Mutational analysis of a minibinder against a bacterial adenosyltransferase domain protein

The target was a bacterial S-adenosyl-L-methionine hydroxide adenosyltransferase C-terminal domain-containing protein, and the starting design was a 68-residue minibinder.

Target sequence: MKVESSPLVVYNDDSITGRVVYIDSFGNAVTNIDKSLFDRVHRARNYTIYIQGPYSKIRYISSGYSSHYPGQIFALFNSLGLLELGVYQGNIATLENINTATEIKIRFDK

Starting binder sequence: PPTLRELKRRIRELHDEEMEIKDRHGLPPGFQPEETDEPYNPDDPQSLLRHVKAQIQATFAEIQRMLQ

This is the structural model for those sequences.
């Protein structure tokens, strides 16, 4: 368990649970889930990122240049190494009703 | 006319469909179909994905108009 000035991230062998800690001027949601933790738990498995429960799912984290289209929901690790969620040419915070307490859960396939 | 709530539900369903098509055809989650003028072909996974992508873009544009 990491201890920071930001909220707690909880994890086990099959999941990581964090939350949105910042929403930028474009409405992108920055979480407290860092890449080093993700890489330690991931173990080359498929995974699903849940926004506030079972209804909004992202199964892909961008690793470089990729084609995006308007309305595409995406995830990436930003320049600070934090998982960041967005929607191309849009505001994911408005689209998904995200605020700075929204839970983000990553579940890894067994 | 559809409500914002209905459009948000629709776009979520389309995102799920996009994932299901990729899963069903063994395509990676980040796969993007090539743009083309070829007609719709339901037997071609790339054609299915282009169709879903077009529906996502249209639904998103409607959501954006309602949020302005």
């Amino acid at each position: 368990m990491k201890v920071e000035s930001s909220p707690l991230v909880v994890y086990n062998d099959d999941s990581i649970t964090g939350r949105v800690v910042y929403i930028d001027s474009f409405g992108n949601a920055v979480t407290n889930i860092d890449k080093s933790l993700f890489d330690r738990v991931h173990r080359a498995r498929n995974y699903t990122i849940y926004i506030q429960g079972p209804y909004s799912k992202i199964r892909y984290i961008s690793s470089g240049y990729s084609s995006h289209y308007p309305g595409q929901i995406f995830a990436l690790f930003n320049s600070l190494g934090l998982l960041e969620l967005g929607v191309y040419q849009g505001n994911i915070a408005t689209l998904e009703n995200i605020n700075t307490a929204t839970e983000i859960k990553i579940r890894f396939d067994k | 006319p559809p409500t914002l709530r209905e459009l948000k539900r629709r776009i979520r369903e389309l995102h799920d469909e996009e994932m299901e098509i990729k899963d069903r055809h063994g395509l990676p989650p980040g796969f993007q179909p090539e743009e083309t003028d070829e007609p719709y072909n339901p037997d071609d996974p790339q054609s299915l994905l282009r169709h879903v992508k077009a529906q996502i873009q249209a639904t998103f544009a409607e959501i954006q108009r309602m949020l302005q």

The site on the target comprised strand residues (S56, K57, G71 to I73, V87 and Y88), loop residues (including R59, Y60, Y69, P70, Q89, G90 and N97) and the helical stretch T94 to E96. From the binder's first helix, K8 and H15 hydrogen-bonded to the backbone of target T94 and G71, respectively, E18 hydrogen-bonded to target Y69, and M19 and D23 met target R59. From its second helix, K53, I56 and Q57 gathered around target Y69, F60 covered a patch extending from target P70 to G90, and Q64 and L67 reached target Q89 and T94.

All structures and effects on binding described here were computed, and none was measured. Each candidate was made from, and compared with, the best design up to that point, termed the baseline. Mutations always refer to the binder.

(1) K53M improved predicted binding. In the second helix, the lysine had rested against target Y69, and the methionine did the same. The contacts therefore did not explain the gain, although an uncharged, flexible side chain may have suited the aromatic ring better than lysine did. The mutation entered the baseline.

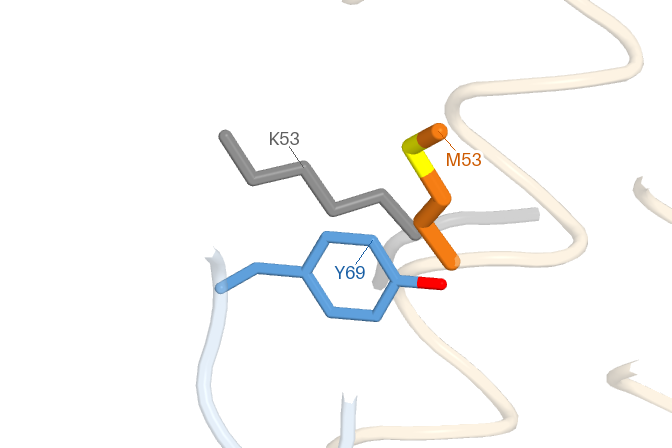
K53M beside target Y69, with the old side chain in gray, the new one in orange and the target's residues in blue. Only one of the repeated predictions is pictured each time, with dashes for its possible hydrogen bonds; only those that persist from model to model count as bonds in the text.

(2) With Q57M, predicted binding was unchanged. Glutamine and methionine, which are similar in length, both lay against target Y69 and P70, suggesting that this second-helix position had little need of an amide group. The baseline kept Q57.

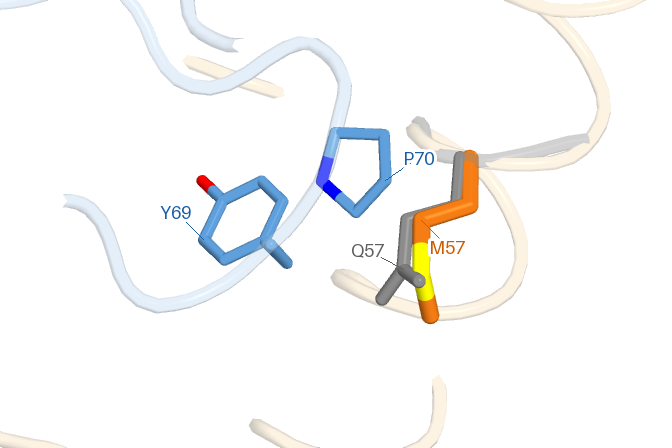
Q57M with target Y69 and P70.

(3) H51N also left predicted binding unchanged and was not retained. This position in the second helix made no consistent contact with the target as either histidine or asparagine, so the interface had little to gain or lose.

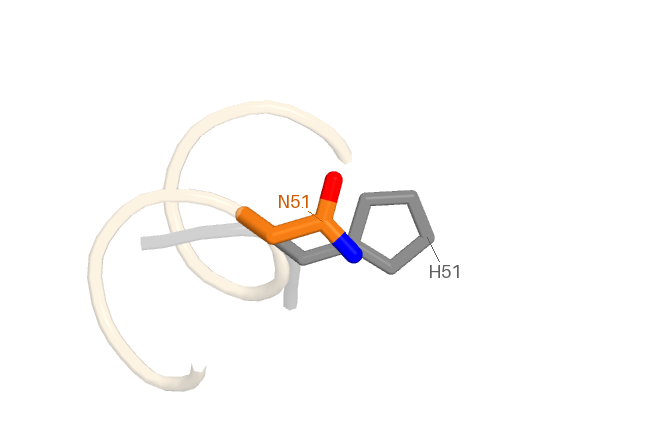
H51N, with no target residue near enough to be drawn.

(4) Predicted binding was unchanged by E18F. The first-helix glutamate had hydrogen-bonded to and rested against target Y69, whereas the phenylalanine only grazed it. Elsewhere, binder Q32 came against Y69 and binder P29 left target Y60. The hydrogen bond thus appeared dispensable, or was compensated by the new contact. E18 stayed in the baseline.

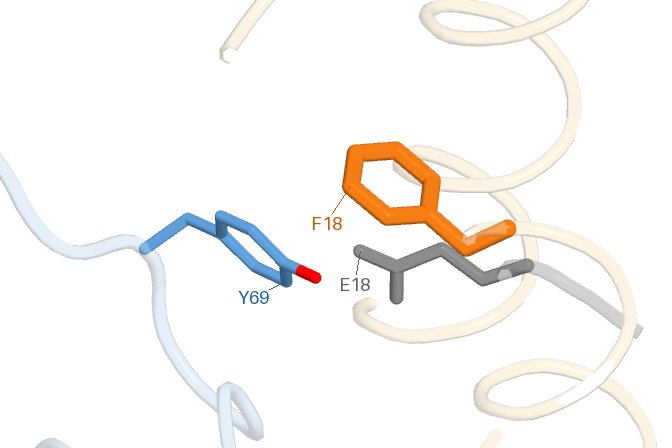
E18F next to target Y69.

(5) The pair H15Y+M53R improved predicted binding. In the first helix, Y15 kept the histidine's hydrogen bond to the backbone of target G71 and its contact with I73, while R53 took the methionine's place against target Y69. Binder M19 gained a contact with target K57 and binder Q32 with Y69, and binder P29 lost its contact with target Y60. Tyrosine offers a larger ring while remaining a hydrogen-bond donor, and arginine's flat guanidinium group can lie along aromatic rings. Either could have helped, and their contributions were not separated. Both were carried forward.

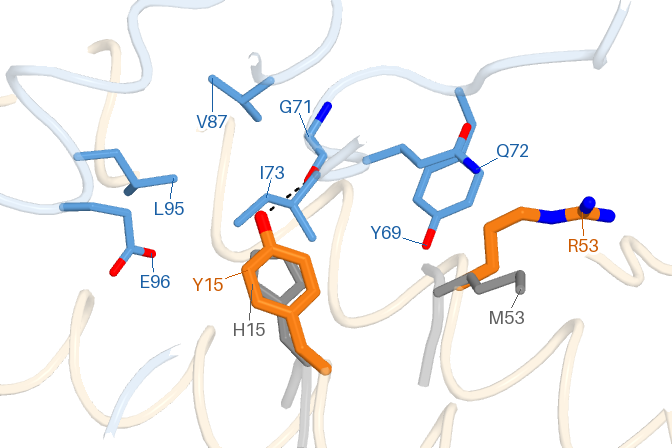
H15Y+M53R with target Y69, G71, Q72, I73, V87, L95 and E96.

(6) R12P reduced predicted binding and was discarded. The arginine had only brushed target Y55, S56 and E96, and the proline stayed faintly in touch with the last two. Binder Y15 gained a hydrogen bond to the backbone of target I73, but binder L67 lost target T94. Because proline lacks the amide hydrogen needed within a helix, distortion of the first helix was a plausible cause.

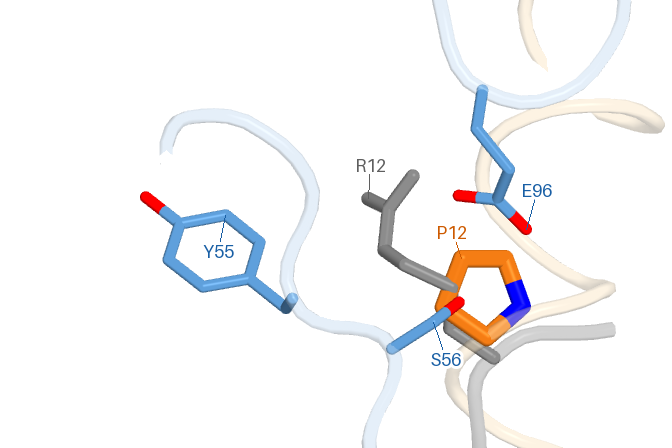
R12P near target Y55, S56 and E96.

(7) Predicted binding was reduced by E18R, and the glutamate was kept. The arginine still hydrogen-bonded to target Y69, although binder Q32 no longer touched that residue. Since neutral phenylalanine had been tolerated here on an earlier baseline, the likelier problem was the added positive charge or length, in a region where binder R53 already met Y69.

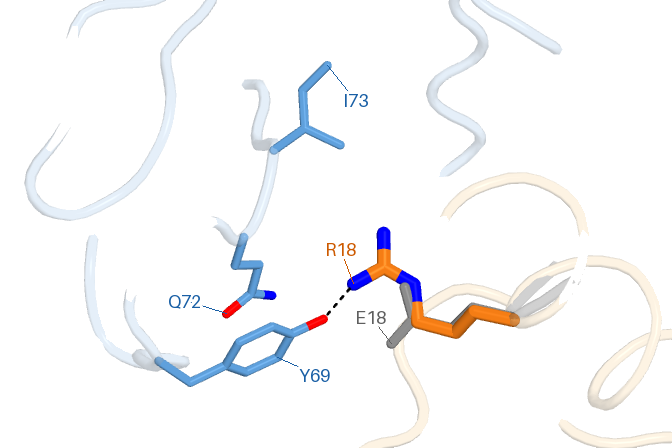
E18R with target Y69, Q72 and I73.

(8) F60W greatly reduced predicted binding. From the second helix, the phenylalanine had covered target P70, G71, V87, Q89 and G90. The tryptophan gave up P70 and Q89 and reached L95 instead. Binder M19, P29 and I56 also lost their respective contacts with target K57, R59 and G71, while binder R12 gained a hydrogen bond to the backbone of target L95 and P29 met target Y60. Such widespread change suggested that the larger ring did not fit the patch and shifted the whole binder. F60 was retained.

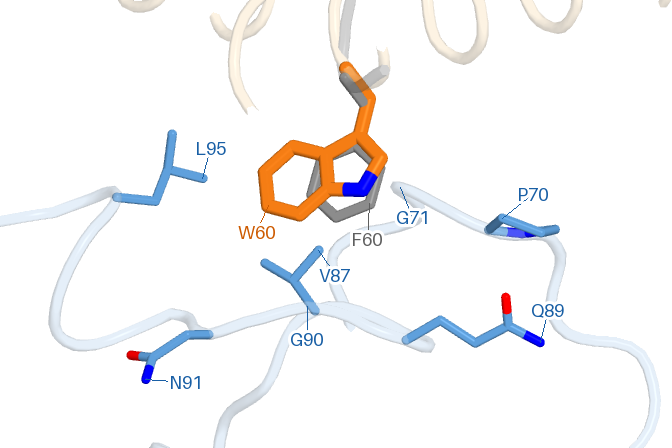
F60W among target P70, G71, V87, Q89, G90, N91 and L95.

(9) With M19I, predicted binding was improved. Like the methionine, this first-helix isoleucine lay against target K57 and R59, whose long side chains offer nonpolar surface beneath their charged tips. Binder R12 gained a hydrogen bond to the backbone of target L95, and binder Q32 lost Y69 of the target. The stiffer, branched side chain may have seated the helix more favorably, though its own partners were the same. This candidate became the baseline.

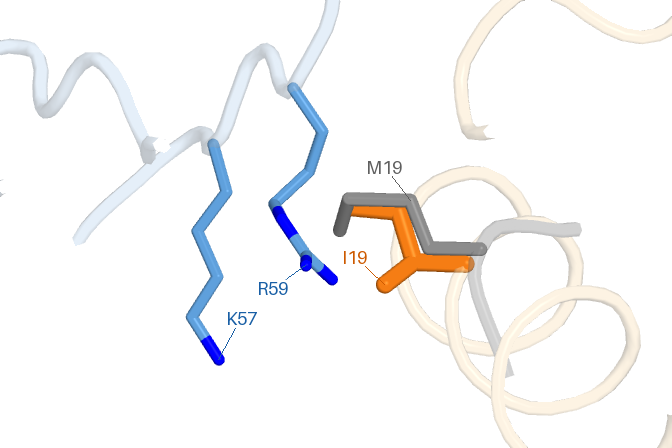
M19I against target K57 and R59.

(10) G30I+F60G reduced predicted binding, and neither mutation was kept. In the binder's loop, I30 made firm contact with target Y60, which the glycine had only skimmed. In the second helix, G60 held none of the phenylalanine's contacts, and binder Q64 lost its hydrogen bond to the backbone of target Q89. Binder I11 and Y15 moved against target L95. Removal of the ring was the likelier cause of the loss, but neither mutation was examined alone.

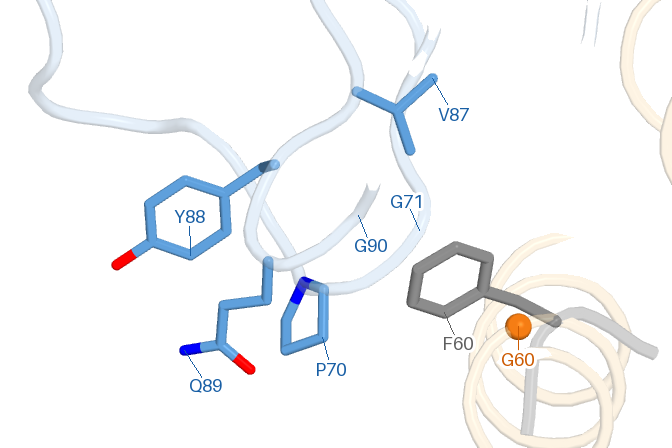
F60G with target P70, G71, V87, Y88, Q89 and G90.

(11) Predicted binding was greatly reduced by I56L. The second-helix isoleucine had touched both Y69 and G71 of the target, whereas leucine reached only G71. Farther away, binder R12 lost its salt bridge with target E96, and binder L67 lost target T94. The two side chains are isomers, so the position of the branch, rather than size or hydrophobicity, probably governed the fit against this part of the target. The baseline kept I56.

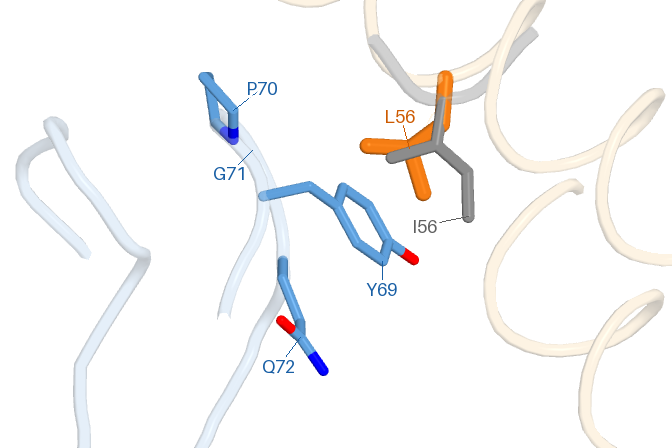
I56L with target Y69, P70, G71 and Q72.

(12) I19E left predicted binding unchanged. The glutamate gave up the isoleucine's contact with target K57 but stayed against R59, adding a salt bridge and a backbone hydrogen bond to it. Binder I63 also met target L95. Charge pairing apparently made up for the lost nonpolar contact, indicating that this basic patch could be engaged in either way. I19 remained in the baseline.

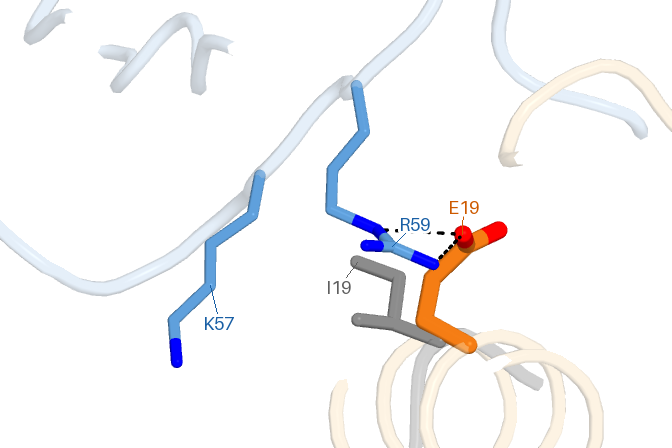
I19E beside target K57 and R59.

(13) Y15F+D23Q greatly reduced predicted binding and was set aside. Lacking the hydroxyl, F15 lost the hydrogen bond to the backbone of target G71, although it touched target I73 and L95. Q23 replaced the aspartate's salt bridge to target R59 with only a glancing contact. New contacts from binder I11 to target L95 and from binder R12 to target E96 did not compensate. Both mutations removed a polar anchor from the first helix, and the loss could not be assigned to either alone.

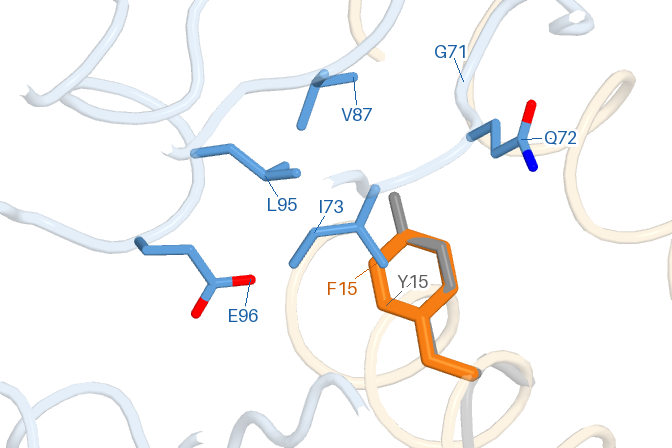
Y15F with target G71, Q72, I73, V87, L95 and E96.

(14) With R12Q+I56L, predicted binding was reduced, and the baseline stood. The arginine's hydrogen bond to the backbone of target L95 and its salt bridge with E96 gave way to hydrogen bonds from Q12 to target S56 and E96. L56 again missed target Y69, and binder L67 again lost target T94. The reduction was smaller than for I56L alone, so the glutamine may have partly offset the leucine's poor fit.

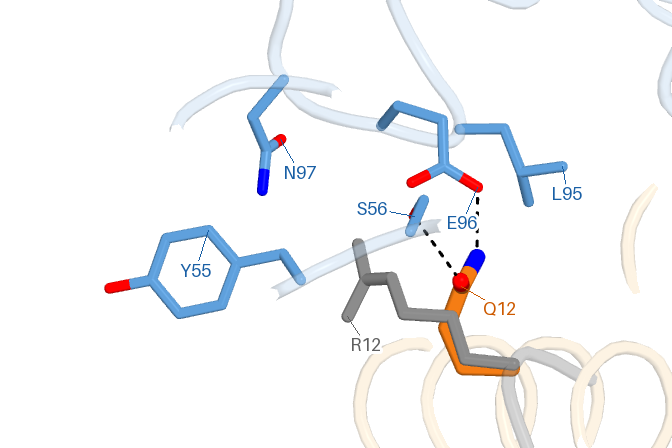
R12Q with target Y55, S56, L95, E96 and N97.

(15) Predicted binding was unchanged by G30S+L67Q, which was not carried forward. S30 in the loop settled against target Y60, while Q67, at the end of the second helix, kept only a trace of the leucine's contact with target T94. Binder R12 and I63 gained contacts with target P54 and L95, respectively. Either both positions mattered little or their effects cancelled.

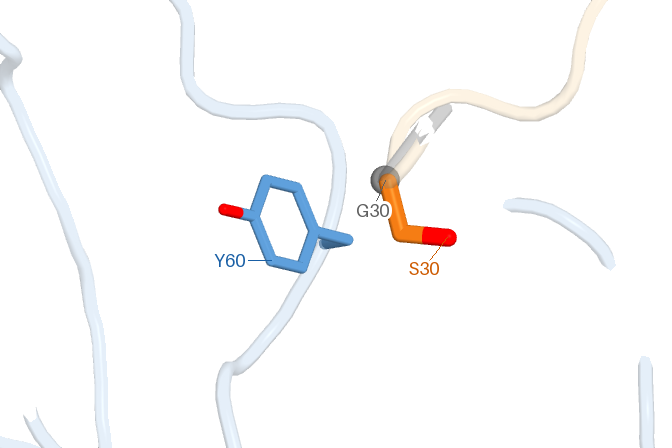
G30S next to target Y60.

(16) Q57M, now made on the later baseline, left predicted binding unchanged. Methionine once more reproduced the glutamine's contacts with target Y69 and P70, supporting the inference that reach mattered more than polarity here. Q57 was kept.

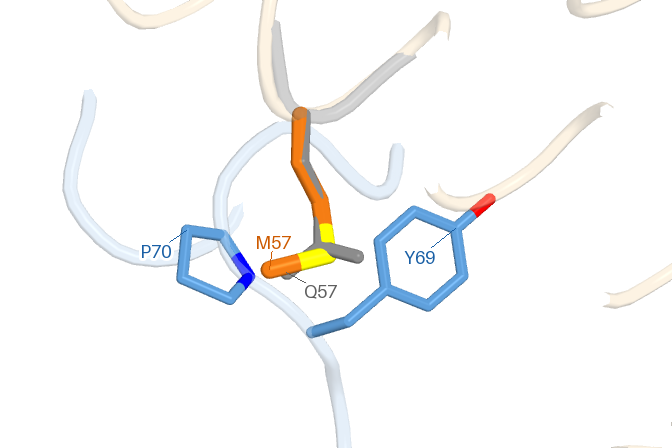
Q57M on the later baseline, with target Y69 and P70.

(17) K8L+I19V greatly reduced predicted binding and was not adopted. In the first helix, L8 preserved the lysine's contact with target L95 but could not form its hydrogen bonds to the T94 backbone and N97. The shorter V19 touched target R59 but no longer K57, and binder I11 came against target L95. Either mutation might have been responsible, since valine, unlike glutamate, brought no charge pairing in exchange for the lost contact.

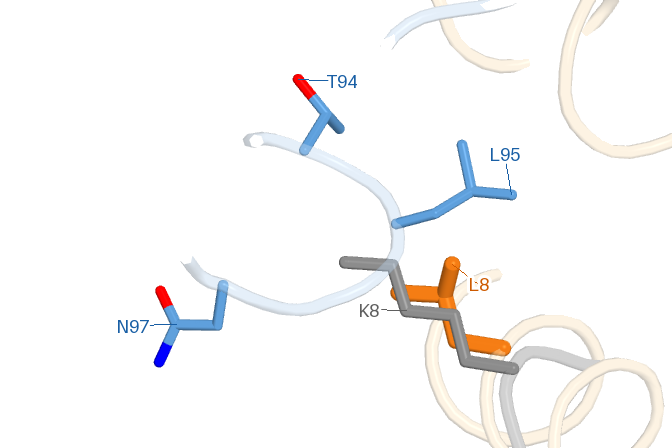
K8L with target T94, L95 and N97.

The best design overall was candidate 9, which differed from the start by H15Y+M19I+K53R. Its predicted binding was greatly improved over the starting design, and its interface was modelled with confidence.

Final binder sequence: PPTLRELKRRIRELYDEEIEIKDRHGLPPGFQPEETDEPYNPDDPQSLLRHVRAQIQATFAEIQRMLQ

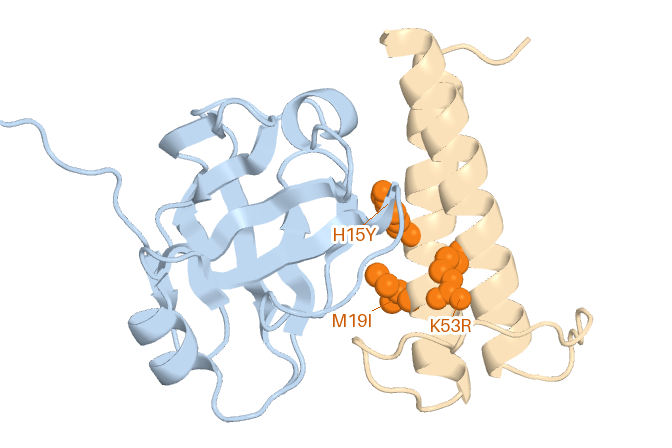
The final complex, with the target in pale blue, the binder in pale orange and the side chains that differ from the start as orange spheres.

For this target, the predictions favored a closely fitted nonpolar center on the binder's second helix: phenylalanine at 60 over the target patch of P70, G71, V87, Q89 and G90, and isoleucine at 56 against target Y69 and G71. Beside these, target Y69 was served by methionine or arginine at binder position 53, and by glutamine or methionine at 57.

On the first helix, the favored designs had lysine at 8 bonding to target T94 and N97, tyrosine at 15 bonding to the target G71 backbone, and aspartate at 23 paired with target R59, although these were changed only in combinations. Arginine at 12 engaged target L95 and E96, and position 19 accepted either isoleucine or glutamate against target R59. The predictions argued against tryptophan at 60, leucine at 56, proline at 12 and arginine at 18 and, less directly, against removing the ring at 60 or the polar groups that anchored the first helix.